A minibinder against a Borreliaceae aminopeptidase

The starting design was a 64-residue minibinder that sat with one strand paired against a strand of its target, an aminopeptidase from Borreliaceae.

Starting design: DDYKEYEVKDDDGKTYIFIYFKPLNAFFTKKNSGMDPDDKVEAYKDKDGKIKAFINGKVYEVKQ

Target: MKKDLIKYAELIILKGINLQKNQCVLITGSIENYEFLRILAQKAYEYGAKYVELNIEDTEILKSRLQSTPENLLEFIPDFKHKFFEEMINEKWAKIRIDNTENLDALKEYDNKKISKYFQALKLASKNISSAMMNNELAWCTICAPGPKWASKVLNKPESQKTLEEFF

The predicted pose of the binder on its target:
Amino acid sequence: MKKDLIKYAELIILKGINLQKNQCVLITGSIENYEFLRILAQKAYEYGAKYVELNIEDTEILKSRLQSTPENLLEFIPDFKHKFFEEMINEKWAKIRIDNTENLDALKEYDNKKISKYFQALKLASKNISSAMMNNELAWCTICAPGPKWASKVLNKPESQKTLEEFF
Amino acid sequence: DDYKEYEVKDDDGKTYIFIYFKPLNAFFTKKNSGMDPDDKVEAYKDKDGKIKAFINGKVYEVKQ
């Protein structure tokens, strides 16, 4: 298992983003992925990355913010996030994202209006970097893994282990 | 060896590339010119062992 994780990380660095010597890399994932994020970062440095930044998302912290924070403050994005995105564009960072769409369903217990404001703010703040990625101005890759909620959507069936098994 | 590359075209002729890592049954998307980062693209192995791609609401069978 660990040897396979190391080989997978190597494949992502070489084939996924085609890392260039002295390139900076952003690796985004969730706290559940931390061991693999570490392996990815270690492999990125092994293959000549200048600097690796980890962006670790924690759904439990987001739940606390959604529960405790007034709707109007959920639109707030700190200035350093904007500046970081601009540096990534200007300095041609590479980006790796582990897609954890299953974690989004944990948020559906909360106020939909707050959730919408939160994601709209993120989308607006990410506009320029998303455009650069779409135009292939940055190297990027996404690690995908289907789950029960994704399988339910694809098959238009109830979320269940049975539906996931039909998907696979 | 441990991985295989798959190419899928959508109905508009746009190409998507997935890399399958066999030991972990895991997929990732390879960088592709013109691909929208907001696109919902994913590859998976169905219950019959066939590899499929879900691209923006449509399922495509992956030729082996």

The structures were computed, and each verdict on binding came from a prediction about the interface, with nothing measured.

In the binder's third strand, Phe27 and Thr29 made backbone hydrogen bonds with the target's Cys144 and Thr142. Binder residues Phe21, Leu24 and Phe28 lay along the target's N-terminal helix, around Tyr8. Elsewhere, the binder's Pro37 nestled against target Met133, Met134 and Trp140, while its Tyr44 and Phe54 met target Trp150.

1. F21D, in the binder's second strand, sharply reduced predicted binding. The phenylalanine had covered Asp4, Lys7, Tyr8 and Leu11 of the target helix, and with aspartate the binder could not be placed reliably. A small acid was probably a poor substitute for a ring shielding that surface. The starting sequence remained the working design.

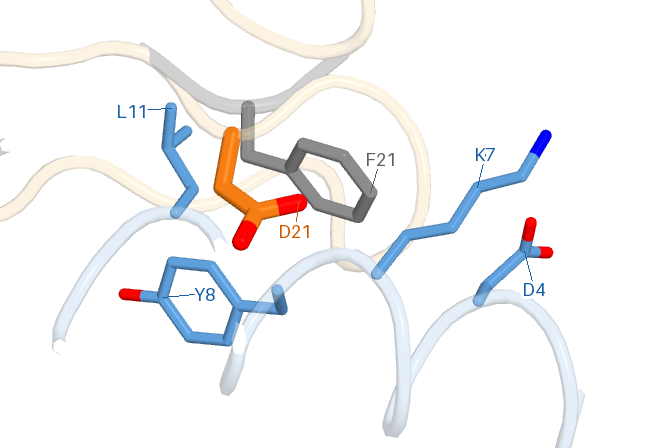
F21D is laid onto the earlier pose, with the old side chain gray, the new one orange, and target Asp4, Lys7, Tyr8 and Leu11 blue. Each close-up shows one of several predicted models, with close polar atoms joined by dashes; the text goes by what most predictions agree on, which may be fewer bonds.

2. S33K, in the loop after the third strand, improved predicted binding. Serine had made no lasting contact, and lysine only grazed target Met134 and Asn136. The benefit may have been indirect, since the binder's Lys31 gained contact with target Asn136 and a hydrogen bond to the backbone of Leu138. This became the working design.

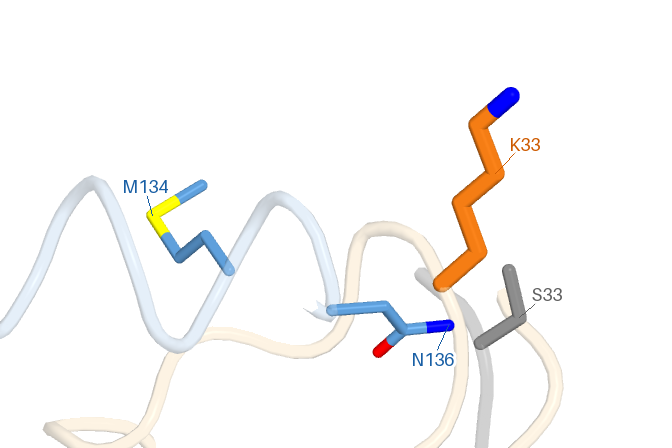
S33K is shown beside target Met134 and Asn136.

3. With E42T, in the fourth strand, predicted binding was essentially unchanged. Glutamate had hydrogen-bonded to target Thr101 while sitting near the like-charged Asp99; threonine rested against target Cys144 instead. Relief from repulsion may have offset the lost bond. Glu42 stayed.

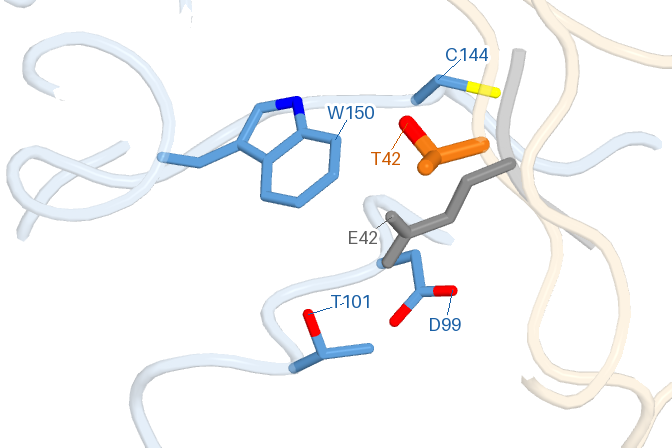
E42T appears with target Asp99, Thr101, Cys144 and Trp150.

4. The swap N25R, in the third strand, reduced predicted binding and was dropped. Arginine leaned on target Phe167, which asparagine had only brushed. However, the binder's Phe27 and Phe28 lost their packing against target Cys144 and Cys141, respectively, suggesting that the strand sat less snugly.

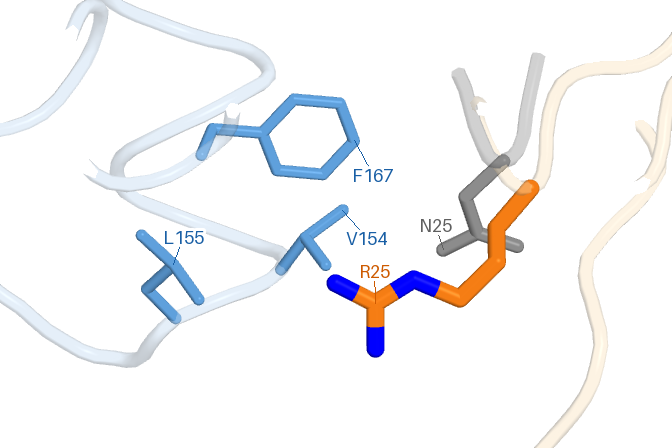
N25R is drawn with target Val154, Leu155 and Phe167.

5. K31R, just past the third strand, left predicted binding about the same. Lysine had hydrogen-bonded to the target backbone at Asn136, Leu138 and Trp140, whereas arginine simply lay against Trp140. The contacts did not explain why that loss cost so little. The working design kept lysine.

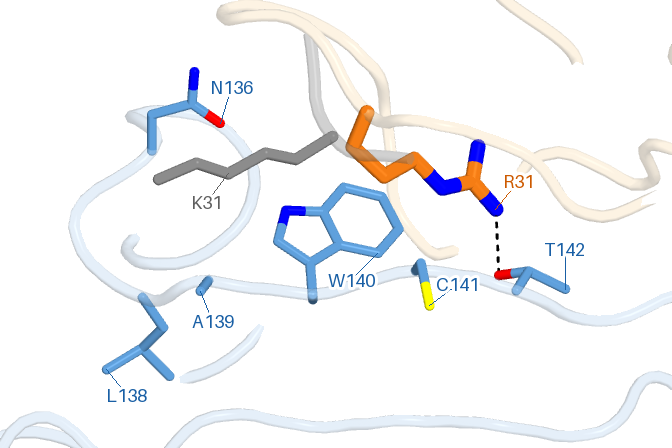
K31R is shown among target Asn136, Leu138, Ala139 and Trp140.

6. Predicted binding fell steeply with F21L, in the second strand. The ring's seat on target Asp4, Lys7, Tyr8 and Leu11 gave way to no dependable binding arrangement. Since leucine is also nonpolar, the site seemed to need the breadth or flatness of phenylalanine, which was retained.

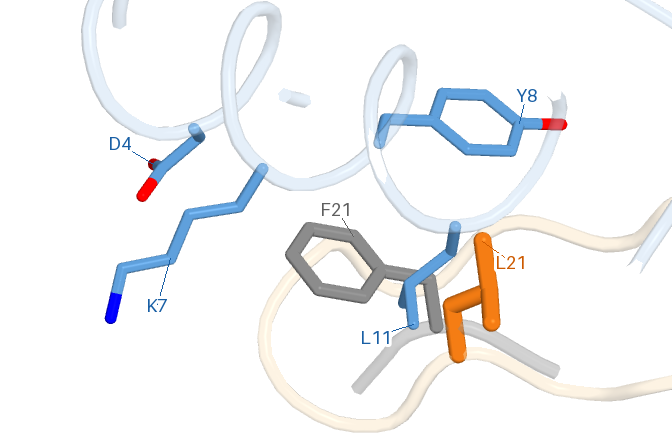
F21L appears beside target Asp4, Lys7, Tyr8 and Leu11.

7. L24A, in the loop between the second and third strands, reduced predicted binding. Leucine had reached target Asp4, Leu5 and Tyr8, but alanine held no stable contact, probably because it was too short. New contacts from binder Phe18 and Val41 did not make up the difference, and Leu24 stayed.

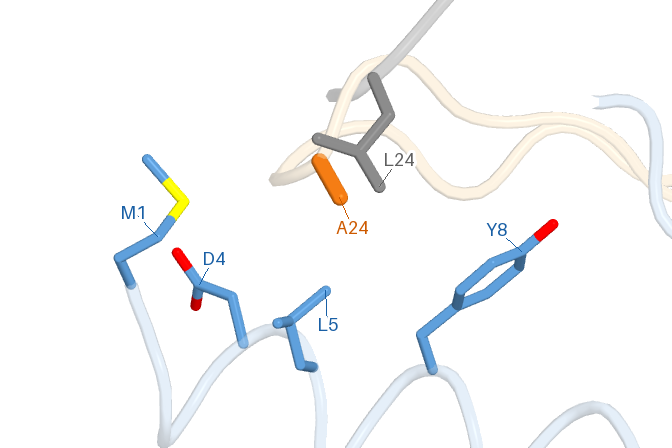
L24A is drawn with target Met1, Asp4, Leu5 and Tyr8.

8. The loop swap K31Q improved predicted binding. Like lysine, glutamine lay against target Asn136, Ala139 and Trp140 and bonded to the Leu138 backbone, but its side chain also bonded to the Asn136 side chain and the Trp140 backbone. An amide both donates and accepts hydrogen bonds, which may have suited this site. Gln31 joined Lys33 in the working design.

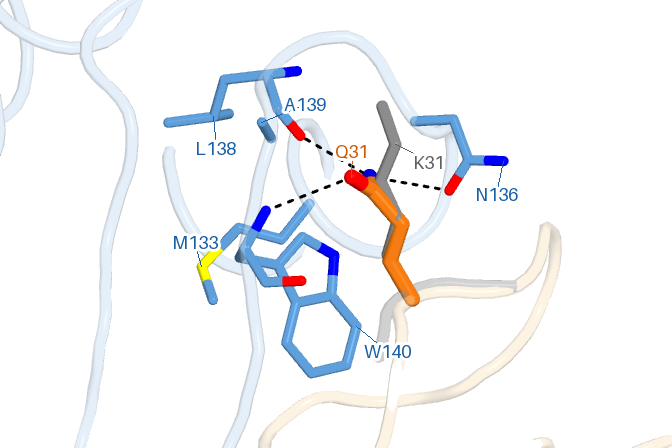
K31Q is shown with target Met133, Asn136, Leu138, Ala139 and Trp140.

9. Next along the loop, N32V made no appreciable difference to predicted binding. Asparagine and valine alike only skimmed target Met134 and Asn136, so polarity seemed to matter little here. Binder Phe27 lost its packing against target Cys144 at no evident cost. The swap was not adopted.

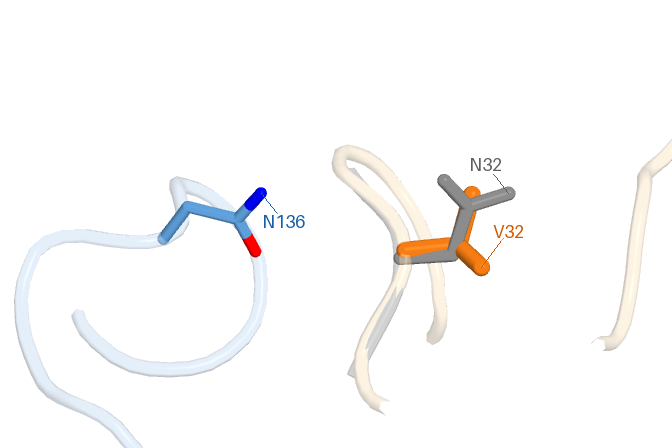
N32V appears next to target Asn136.

10. A design pairing F28W in the third strand with G34F in the following loop greatly reduced predicted binding. Tryptophan stayed on target Tyr8 and Ile143 but lost the smaller ring's contacts with Leu11 and Ile12. Phe34 lost glycine's backbone hydrogen bond with target Met134 and found no new partner. Either extra bulk at 28 or lost flexibility at 34 could have been responsible, and neither swap was kept.

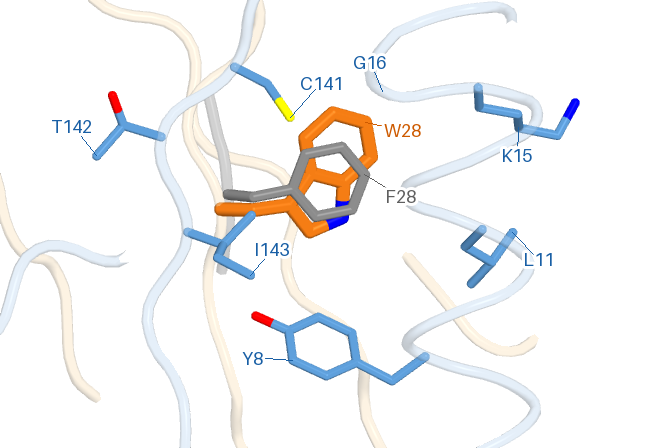
F28W is drawn amid target Tyr8, Leu11, Lys15, Gly16, Cys141 and Ile143.

11. With K30N, at the end of the third strand, predicted binding was reduced. Lysine had hardly engaged the target, while asparagine hydrogen-bonded to its backbone at Lys15 and Gly16. But the side chain of binder Thr29 lost its bond to target Thr142, so the new bonds may have come at the strand's expense. Lys30 remained.

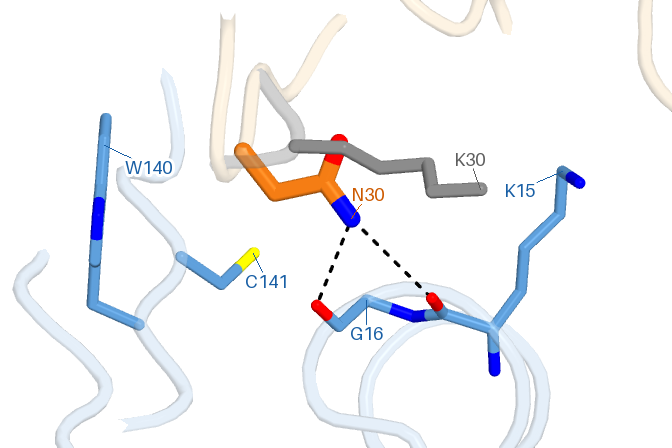
K30N is shown with target Lys15, Gly16, Trp140 and Cys141.

12. Predicted binding held roughly level after I19M, in the second strand. Isoleucine had rested on target Leu11, while methionine made only glancing contact with Lys15. That packing was perhaps dispensable, or was balanced by binder Glu42 meeting target Trp150. The working design stood.

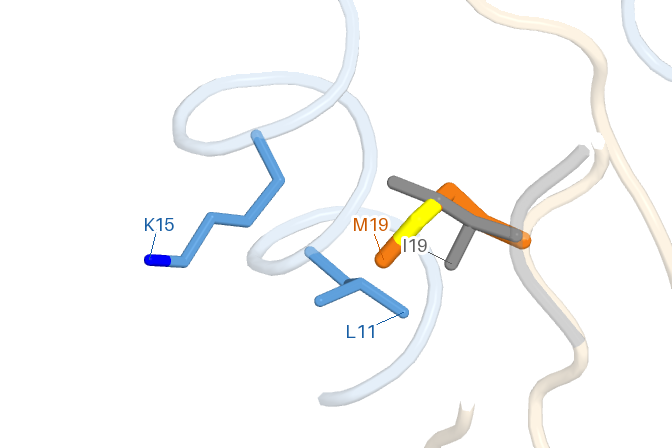
I19M appears with target Leu11 and Lys15.

13. M35E, in the loop after the third strand, reduced predicted binding and was set aside. Methionine had lain against target Trp140, whereas glutamate merely brushed Met134, and binder Asp36 lost its own contact with that residue. Placing another acid beside Asp36 may have unsettled the loop.

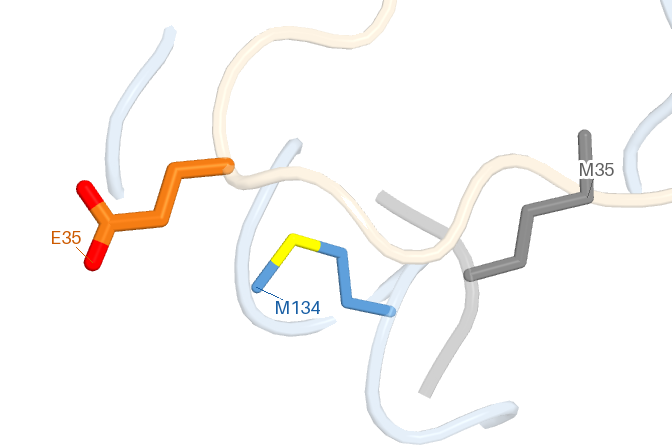
M35E is shown near target Met134, with the old binder laid onto the new pose.

14. Together, F21Q and F27A, in the second and third strands, brought a large drop in predicted binding. Gln21 still met target Tyr8 and Leu11 but no longer Asp4 or Lys7. Ala27 preserved the backbone hydrogen bonds but lost the ring's packing against target Cys144. Earlier swaps made position 21 a likely contributor, though the effects were not separated. Both phenylalanines stayed.

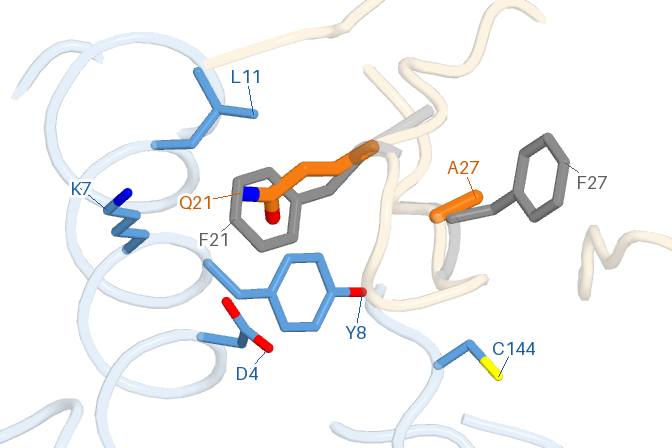
F21Q and F27A are drawn with target Asp4, Lys7, Tyr8, Leu11 and Cys144.

15. The loop swap L24R left predicted binding about unchanged. Arginine lost leucine's contact with target Tyr8 but still reached Asp4 and Leu5, so its long side chain probably supplied cover that alanine could not. The binder also gained contacts with target Trp150 and Phe167. Leu24 was kept.

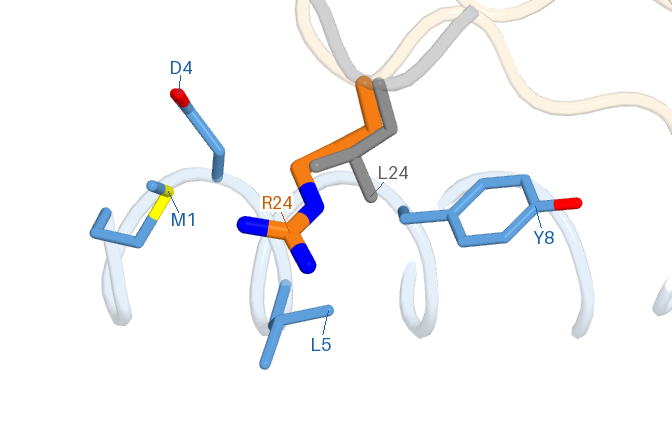
L24R appears beside target Met1, Asp4, Leu5 and Tyr8.

16. Combining L24Y and Q31M, in separate loops, reduced predicted binding severely. Tyrosine kept leucine's contacts with target Leu5 and Tyr8 but lost Asp4. Methionine met the same target Asn136, Ala139 and Trp140 as glutamine, but without the hydrogen bonds. Either loss might have mattered, and the pair was discarded.

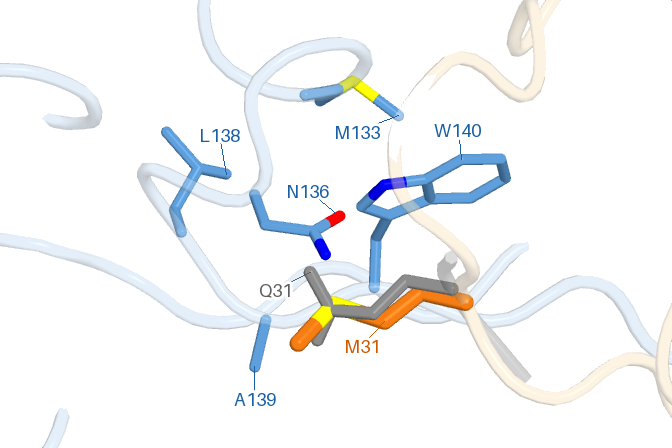
Q31M is shown among target Met133, Asn136, Leu138, Ala139 and Trp140.

17. Combining N32V and M35N, within one loop, improved predicted binding, and both were kept. Val32 remained at the fringe of target Met134 and Asn136, and Asn35 only grazed the Trp140 on which methionine had rested. The gain may have arisen elsewhere: binder Phe18 met target Cys144, binder Lys33 met target Asn135, and the backbone of binder Asp39 bonded to target Arg97. N32V alone had been neutral, which pointed to M35N or to the pairing.

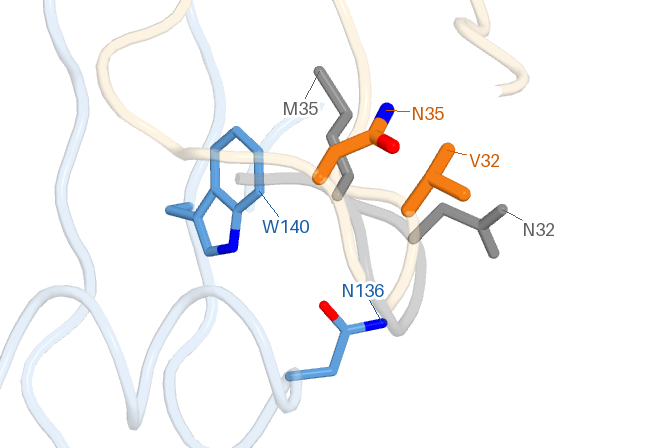
M35N and N32V are drawn with target Asn136 and Trp140.

The best design overall carried K31Q, N32V, S33K and M35N. Its predicted binding was greatly improved over the start, and its interface was modelled with confidence.

Final design: DDYKEYEVKDDDGKTYIFIYFKPLNAFFTKQVKGNDPDDKVEAYKDKDGKIKAFINGKVYEVKQ

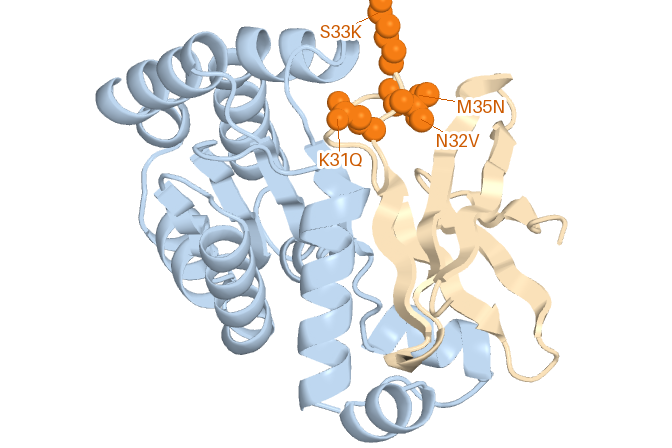
The whole final complex shows the target in pale blue, the binder in pale orange, and the side chains that differ from the start as orange spheres.

So what did this target want? The predictions favored a binder strand paired through positions 27 and 29 with target Cys144 and Thr142, alongside nonpolar cover for the helix around target Tyr8. On the binder, that meant phenylalanine at 21, a side chain with the reach of leucine or arginine at 24, and probably phenylalanine at 28. Binder Pro37 against target Trp140, and binder Tyr44 and Phe54 against target Trp150, extended the interface but were never varied.

In the binder loop facing target residues 134 to 140, the predictions favored a hydrogen-bonding glutamine at 31, lysine at 33, and neutral asparagine at 35 together with valine at 32, with glycine retained at 34. They argued against replacing the ring at 21, trimming 24 to alanine, putting an acid at 35, or enlarging 28 and 34 together. They also disfavored Arg25 and Asn30, each of which gained contacts of its own while the paired strand lost others.